Engineer: A phenylalanine ringed by binder side chains marks this site, on a sheet of a DUF6054 family protein from Eubacteriales.

The target sequence is MATLEREFSARWGVDEVFRYFRDGILAGSQSVTDGGGSVYETEGARFIVRVFERFSLTDQDLVSLSLLLADLGDGRIRLTGITAGCGGLEKLWTYGEEAFLKKLTKLADGFDAAHPQQ

The starting 66-residue minibinder is MPRDFELDVAVYPTGDRHLAIVIVHYSGGDEELYFLDDPRDYSPLPSPDIREDARAAIRRALEALQ

Computed backbone of the complex, before any changes:
């Protein structure tokens, strides 16, 4: 299991941040699927949770990325990305997890360029 | 018999309370999502084993918010 945590300005809204990451996670890969998720609202806060899955035919392993986005009403969007292996060989899980986390990190690093703060 | 699930847990401050989000990953690849608006009430979770693990994970996450 590996995690990524990042924060973004709430100027764009949590739904736009979600679309940016969803589109980027799914882009350019035929082996990544949107496994579904939920939206939850409570006490002025909005949460988006979505699970993405990648299956490697070569390695015959399944890796998940759980994307959690939180707008707590404080001007910040909080991102938590959690990778986990699902079924398959124990030691091969880390390769798929690292690849998913690297992709998420690259998307997070590119967020500001795609969303100028002015 | 080995456990057939893993948990991912995140805890967020919401007003004067906390929300715990629990993601249950089953060995078959299925996931269930739970939103606990009282992070000390684990009764919405589906089994005693999941509740026990979630309690430990939520306590750790609350401590990390300090």
């Amino acid at each position: 299991m590996a995690t990524l945590e990042r924060e973004f300005s709430a100027r764009w809204g949590v739904d736009e941040v979600f679309r940016y990451f969803r589109d980027g996670i799914l882009a350019g890969s035929q082996s990544v699927t949107d496994g579904g998720g939920s939206v939850y609202e409570t006490e002025g806060a909005r949460f988006i949770v979505r699970v993405f899955e990648r299956f490697s035919l070569t390695d015959q392993d399944l890796v998940s990325l759980s994307l959690l986005l939180a707008d707590l009403g404080d001007g910040r969007i909080r991102l938590t990305g959690i990778t986990a292996g699902c079924g398959g060989l124990e030691k091969l899980w880390t390769y798929g997890e690292e690849a998913f986390l690297k992709k998420l990190t690259k998307l997070a690093d590119g967020f500001d360029a795609a969303h100028p703060q002015q | 018999m080995p456990r057939d699930f893993e948990l991912d847990v995140a805890v967020y401050p919401t007003g004067d309370r906390h929300l715990a989000i629990v993601i249950v990953h089953y060995s078959g690849g299925d996931e269930e999502l739970y939103f606990l608006d009282d992070p000390r009430d684990y009764s919405p979770l589906p089994s005693p084993d999941i509740r026990e693990d979630a309690r430990a994970a939520i306590r750790r996450a609350l401590e990390a918010l300090q």

Analyst: That is the target's Phe47, which forms a hydrophobic patch with its Val49 and Leu68. All structures and binding changes here are computed predictions, not observations. Each round is compared with the reference, the best design so far.

Engineer: What happens to binding with threonine in place of the binder's Ile21 and valine in place of Leu33?

Analyst: It is predicted to deteriorate sharply. Ile21, on the second strand, rests on that patch, and Leu33, on the third, meets target Gly37, Ser38 and Val49. The variant cannot be placed reliably. Burying threonine's hydroxyl may be costly, but this pair doesn't separate the causes.

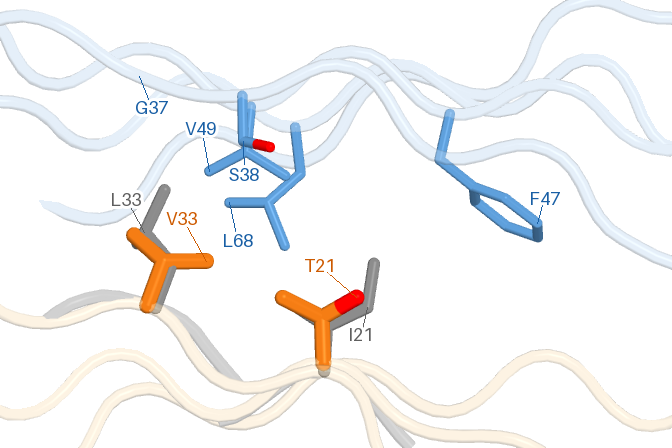
Thr21 and Val33 (orange) are overlaid on the earlier pose, with the old side chains in gray and target Gly37, Ser38, Phe47, Val49 and Leu68 in blue. Only one of the repeated predictions is pictured each time, with dashes for its possible hydrogen bonds; some don't hold up in repeat predictions, and the text doesn't count them.

Engineer: Is the variant with arginine in place of Gly15 and leucine in place of Phe35 a stronger binder?

Analyst: No, it is modelled as far weaker, with no dependable arrangement. Gly15, in a loop, only grazes target Glu43, while third-strand Phe35 lies against target Ser38, Tyr40 and Val49. Losing either the loop's flexibility or the ring could be responsible.

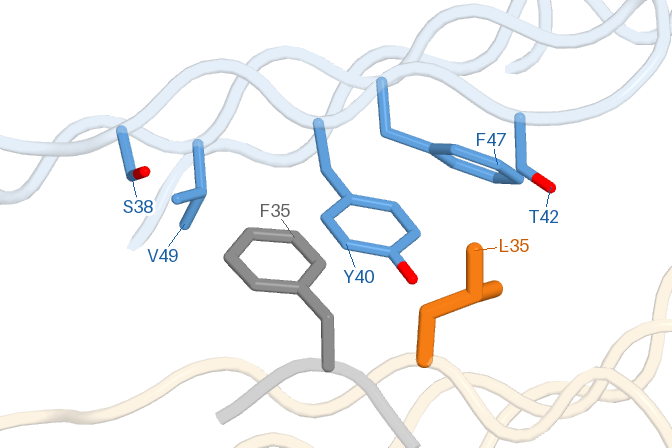
Leucine in place of Phe35 is shown with target Ser38, Tyr40 and Val49.

Engineer: Does valine in place of Leu33, alone, reduce affinity?

Analyst: No, predicted affinity is about unchanged, so the reference stays. The shorter side chain keeps target Val49 but leaves Gly37 and Ser38, and binder Tyr12 loses its hydrogen bond to target Thr80. This tolerance suggests Thr21 is the main problem in the first round.

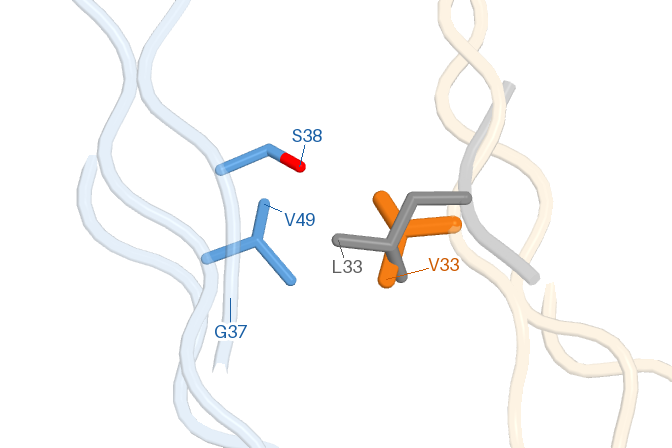
Valine in place of Leu33 appears beside target Gly37, Ser38 and Val49.

Engineer: Does isoleucine in place of Leu33 strengthen binding?

Analyst: Yes, predicted binding strengthens, and Ile33 enters the reference. Both residues touch target Gly37, Ser38 and Val49, so the contacts don't explain the gain. Isoleucine may combine valine's preference for strands with leucine's bulk.

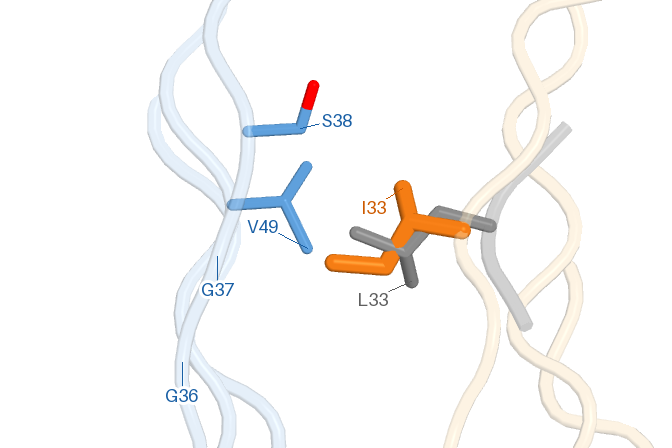
Isoleucine in place of Leu33 is drawn with target Gly36, Gly37, Ser38 and Val49.

Engineer: Which way does binding move with phenylalanine in place of Glu31?

Analyst: Upward, in the prediction, and Phe31 is carried forward. On the third strand, glutamate touches target Val51 but sits near the like charge of Glu53. Phenylalanine keeps Val51 and adds target Gly35 and Gly36. It probably relieves repulsion while covering backbone that the glycines leave exposed.

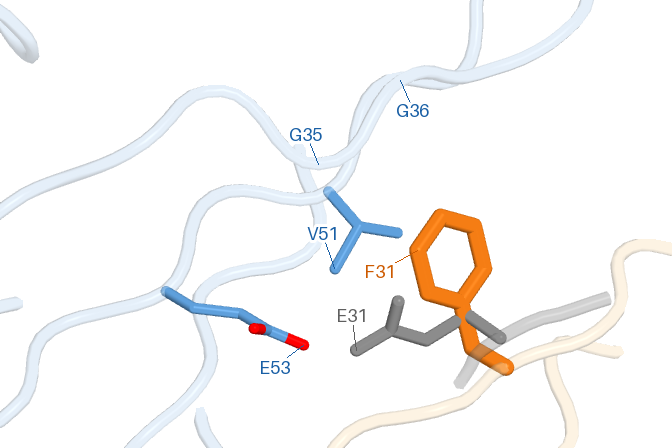
Phenylalanine in place of Glu31 is shown with target Gly35, Gly36, Val51 and Glu53.

Engineer: What is your verdict on tryptophan in place of Ile23?

Analyst: Unfavourable; computed binding falls steeply. Second-strand Ile23 fits against target Val49 and Leu68. Tryptophan keeps Leu68, reaches Ile82 and hydrogen-bonds to Ser66 on the target, but binder Asp8 and His25 lose their own bonds to that serine, and Ile21 loses Val49. Despite some new contacts, the large ring seems to displace its neighbours.

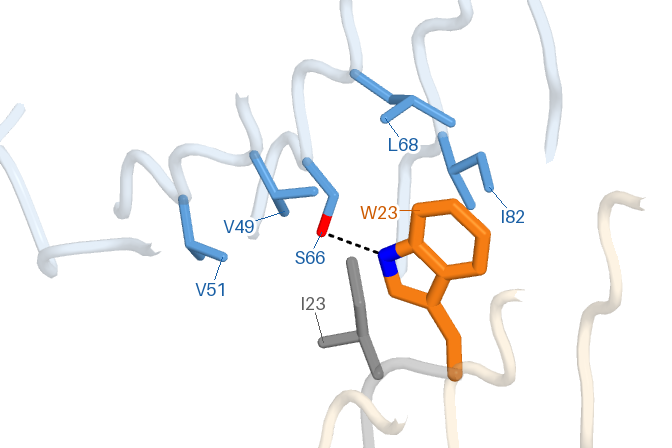
Tryptophan in place of Ile23 appears among target Val49, Ser66, Leu68 and Ile82.

Engineer: What happens with leucine in place of Gly28?

Analyst: Binding is expected to stay level, and the reference keeps glycine. This loop position skims target Leu62, and leucine adds only a brush with Cys86, apparently burying too little to matter.

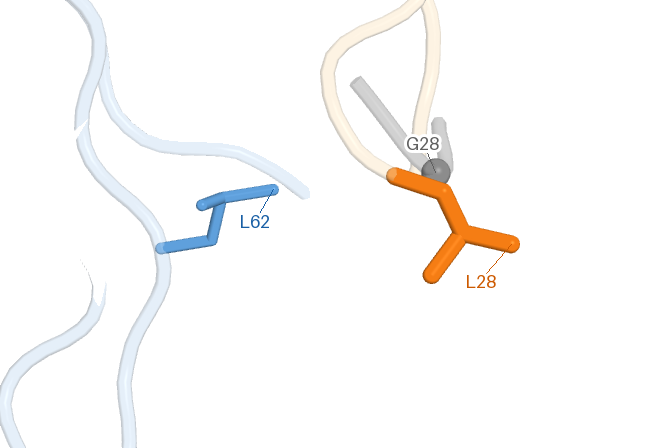
Leucine in place of Gly28 is drawn with target Leu62.

Engineer: Does arginine in place of Gly29 make a stronger binder?

Analyst: No, a much weaker one by prediction. Gly29, on the third strand, lies at the fringe of target Glu53 and Leu62. Arginine could in principle pair with that glutamate, but no trustworthy complex emerges. The position may need glycine's small size or backbone freedom.

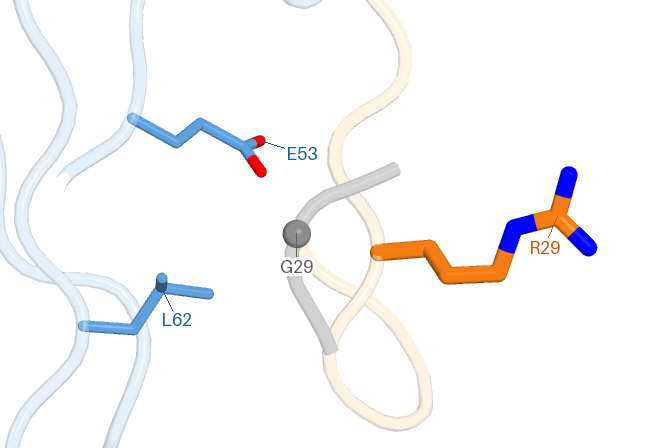
Arginine in place of Gly29 is overlaid on the earlier pose near target Glu53 and Leu62.

Engineer: Does leucine in place of Phe35, by itself, reduce affinity?

Analyst: Yes, predicted affinity drops greatly. Leucine retains target Tyr40 but gives up Ser38 and Val49. Binder Ile33 also loses Ser38, and binder Asp37 loses its hydrogen bond to Tyr40. A flat ring seems necessary to span this surface, which could also account for the second round.

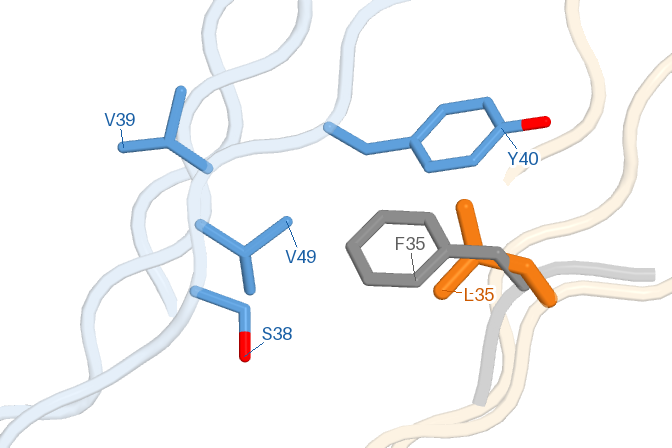
Leucine in place of Phe35 appears with target Ser38, Val39, Tyr40 and Val49.

Engineer: Do arginine in place of Phe31 and valine in place of Ile33 strengthen binding?

Analyst: No, modelled binding gets far weaker. Arginine keeps target Val51 and forms a salt bridge with Glu53, but leaves Gly35 and Gly36. Valine loses target Gly37, and binder His25 loses its bond to Ser66. The charge pair apparently cannot repay these losses, though neither substitution can take all the blame.

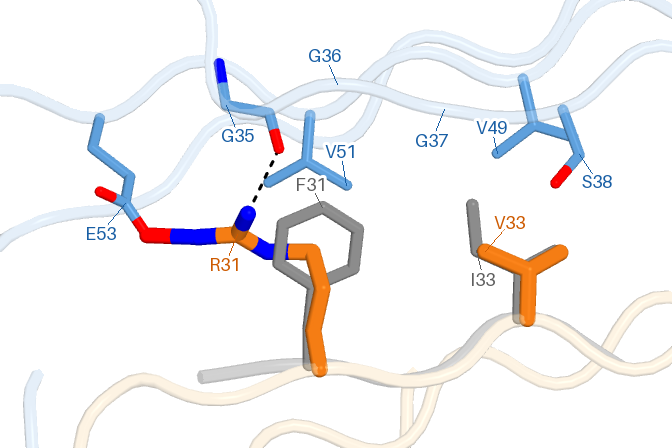
Arginine in place of Phe31 and valine in place of Ile33 are shown with target Gly35, Gly37, Val49, Val51 and Glu53.

Engineer: In which direction does valine in place of Phe35 take binding?

Analyst: Downward; predicted binding deteriorates. Like leucine, valine holds only target Tyr40, letting go of Ser38 and Val49, which again argues for a ring. Its penalty is milder than leucine's, perhaps helped by a new hydrogen bond from binder His25 to target Ser64.

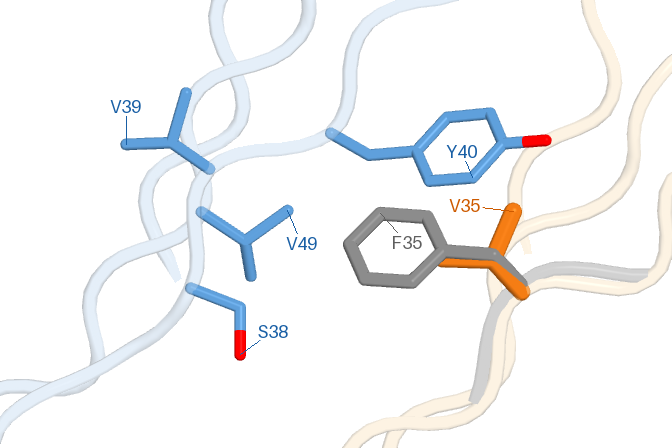
Valine in place of Phe35 is drawn with target Ser38, Val39, Tyr40 and Val49.

Engineer: How would you judge tyrosine in place of Asp8?

Analyst: Unfavourable; expected binding goes down. On the first strand, aspartate hydrogen-bonds to target Ser66 and touches Ile82. Tyrosine keeps Ile82 and adds target Met1, but the serine bond disappears, as does binder Tyr12's bond to Thr80. Its bulk may unsettle the strand.

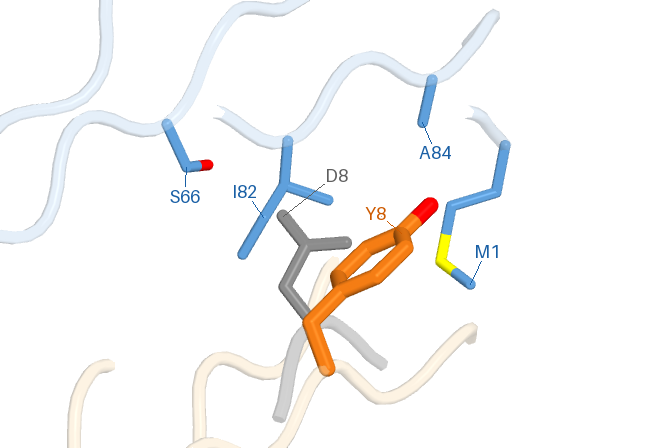
Tyrosine in place of Asp8 appears with target Met1, Ser66, Ile82 and Ala84.

Engineer: What happens with tyrosine in place of Phe35 and leucine in place of Tyr42?

Analyst: Binding is predicted to improve, and both join the reference. Tyr35 keeps a ring against target Tyr40 and Val49 and now hydrogen-bonds to Ser38. Binder Asp37 gains a bond to target Thr42, though Ile33 loses Ser38. The binder's loop position 42 makes no lasting target contact either way, so Tyr35 is the likelier contributor, but no variant isolates it.

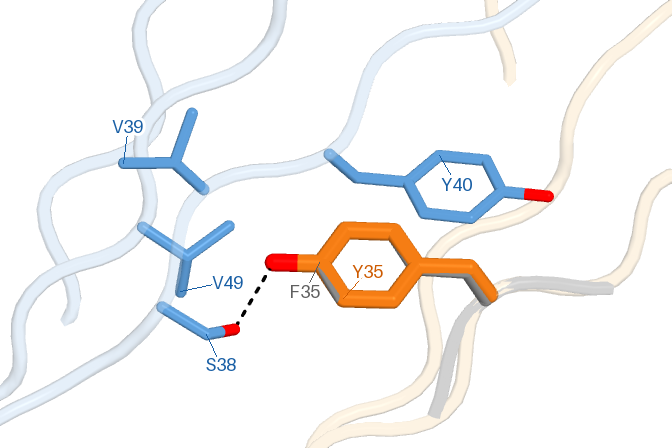
Tyrosine in place of Phe35 is shown with target Ser38, Val39, Tyr40 and Val49.

Engineer: Is the binder stronger with glutamate in place of Ala10 and threonine in place of Tyr12?

Analyst: No, it is computed to be much weaker, and its placement is uncertain. On the first strand, Ala10 just reaches target Leu68, while Tyr12 lies on Phe47 and Ala70 and bonds to Thr80. A charge beside the hydrophobic patch, the missing ring, or both could explain it.

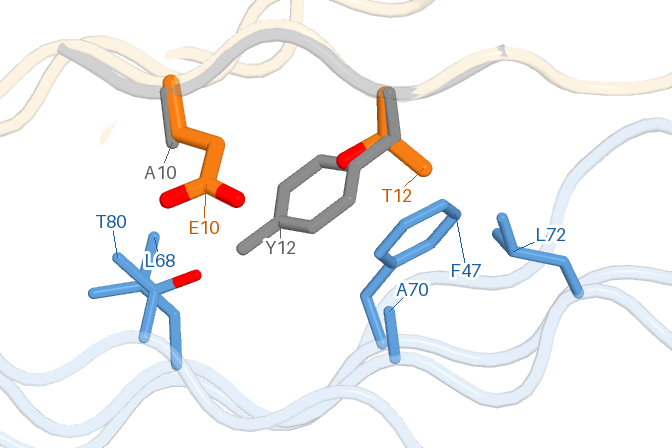
Glutamate in place of Ala10 and threonine in place of Tyr12 are overlaid on the earlier pose by target Phe47, Leu68, Ala70 and Thr80.

Engineer: Does valine in place of Thr14 reduce affinity?

Analyst: No, modelled affinity stays much as it is, and threonine remains. Both touch target Phe47 from the first strand. Valine adds target Glu43 and Ala45, but binder Asp37 loses its bond to Thr42, so the effects may cancel.

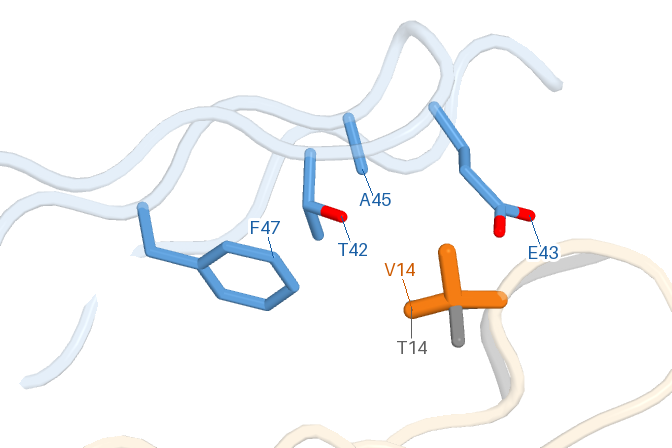
Valine in place of Thr14 is drawn with target Thr42, Glu43, Ala45 and Phe47.

Engineer: Do leucine in place of Glu6 and isoleucine in place of Asp8 strengthen binding?

Analyst: No, predicted binding stays about the same, so neither is kept. First-strand position 6 trades target Trp93 for Met1. Isoleucine keeps target Ile82 without bonding to Ser66, and binder Tyr12 loses its Thr80 bond while gaining Leu72. Tyrosine at position 8 loses those bonds too, so their loss alone probably doesn't explain its penalty, unless new packing compensates here.

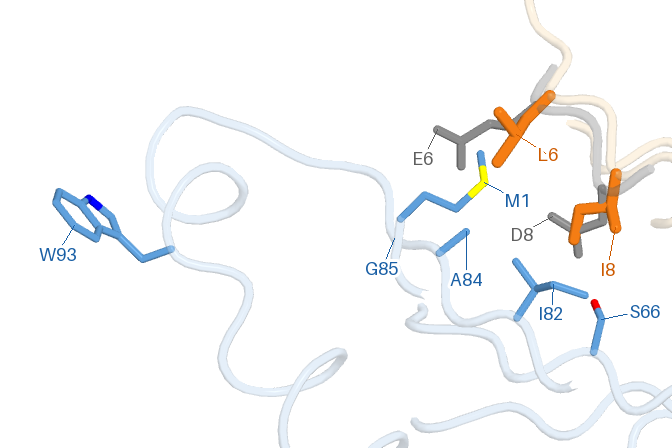
Leucine in place of Glu6 and isoleucine in place of Asp8 appear with target Met1, Ser66, Ile82 and Trp93.

Engineer: Which way does binding go with proline in place of Ile21 and alanine in place of Phe31?

Analyst: Steeply downward in the prediction, leaving no credible complex. Ile21 covers target Phe47, Val49 and Leu68, and Phe31 covers Gly35 and Val51. Proline lacks the backbone hydrogen used in strand pairing, and alanine removes the ring, so either could contribute.

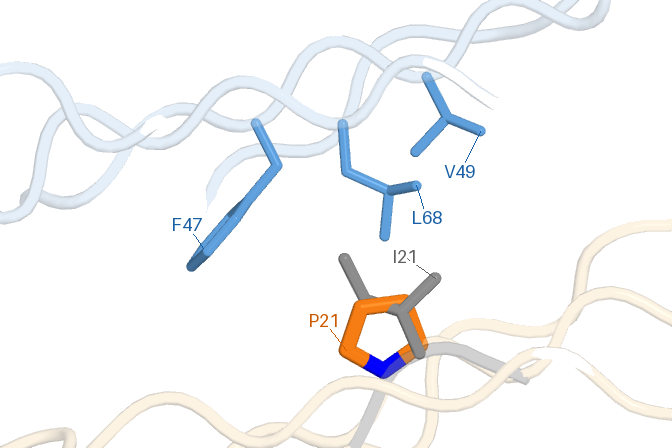
Proline in place of Ile21 is overlaid on the earlier pose with target Phe47, Val49 and Leu68.

Engineer: Which design is best overall?

Analyst: The one carrying Phe31, Ile33, Tyr35 and Leu42. It is predicted to bind far better than the start, with a confidently modelled interface.

Its sequence is MPRDFELDVAVYPTGDRHLAIVIVHYSGGDFEIYYLDDPRDLSPLPSPDIREDARAAIRRALEALQ

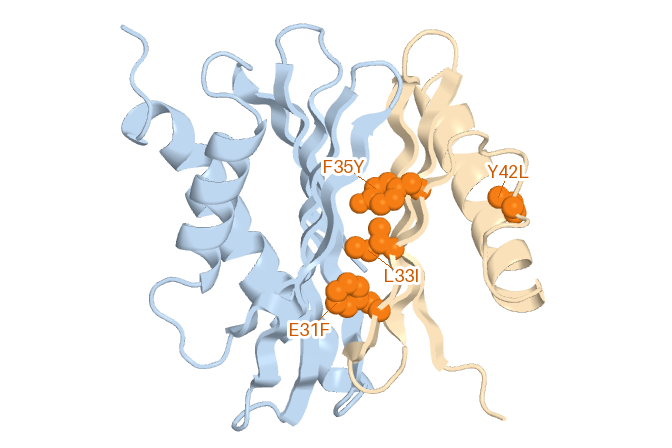
The final complex shows the target in pale blue and the binder in pale orange, with side chains that differ from the start as orange spheres.

Engineer: What does this target want from a binder?

Analyst: The predictions favor hydrophobic cover for its sheet, bordered by hydrogen bonds. Binder Tyr12, Leu19, Ile21 and Ile23 cover the patch around target Phe47, Val49 and Leu68. On the binder's third strand, they favor phenylalanine at 31 over target Gly35 and Val51, isoleucine at 33 against Gly37 and Val49, and an aromatic ring at 35 against Tyr40, where tyrosine can also bond to Ser38. Binder Asp8 and His25 bond to target Ser66, and Asp37 to target Tyr40 and Thr42.

They disfavor tryptophan at binder position 23, tyrosine at 8, arginine at 29, and leucine or valine at 35. Glutamate at 31 fares worse than the ring. Paired substitutions also warn, less directly, against threonine or proline at 21, arginine or alanine at 31, and a charge at 10 with a small residue at 12. Extra hydrophobic surface at 14 or 28 brings no predicted gain.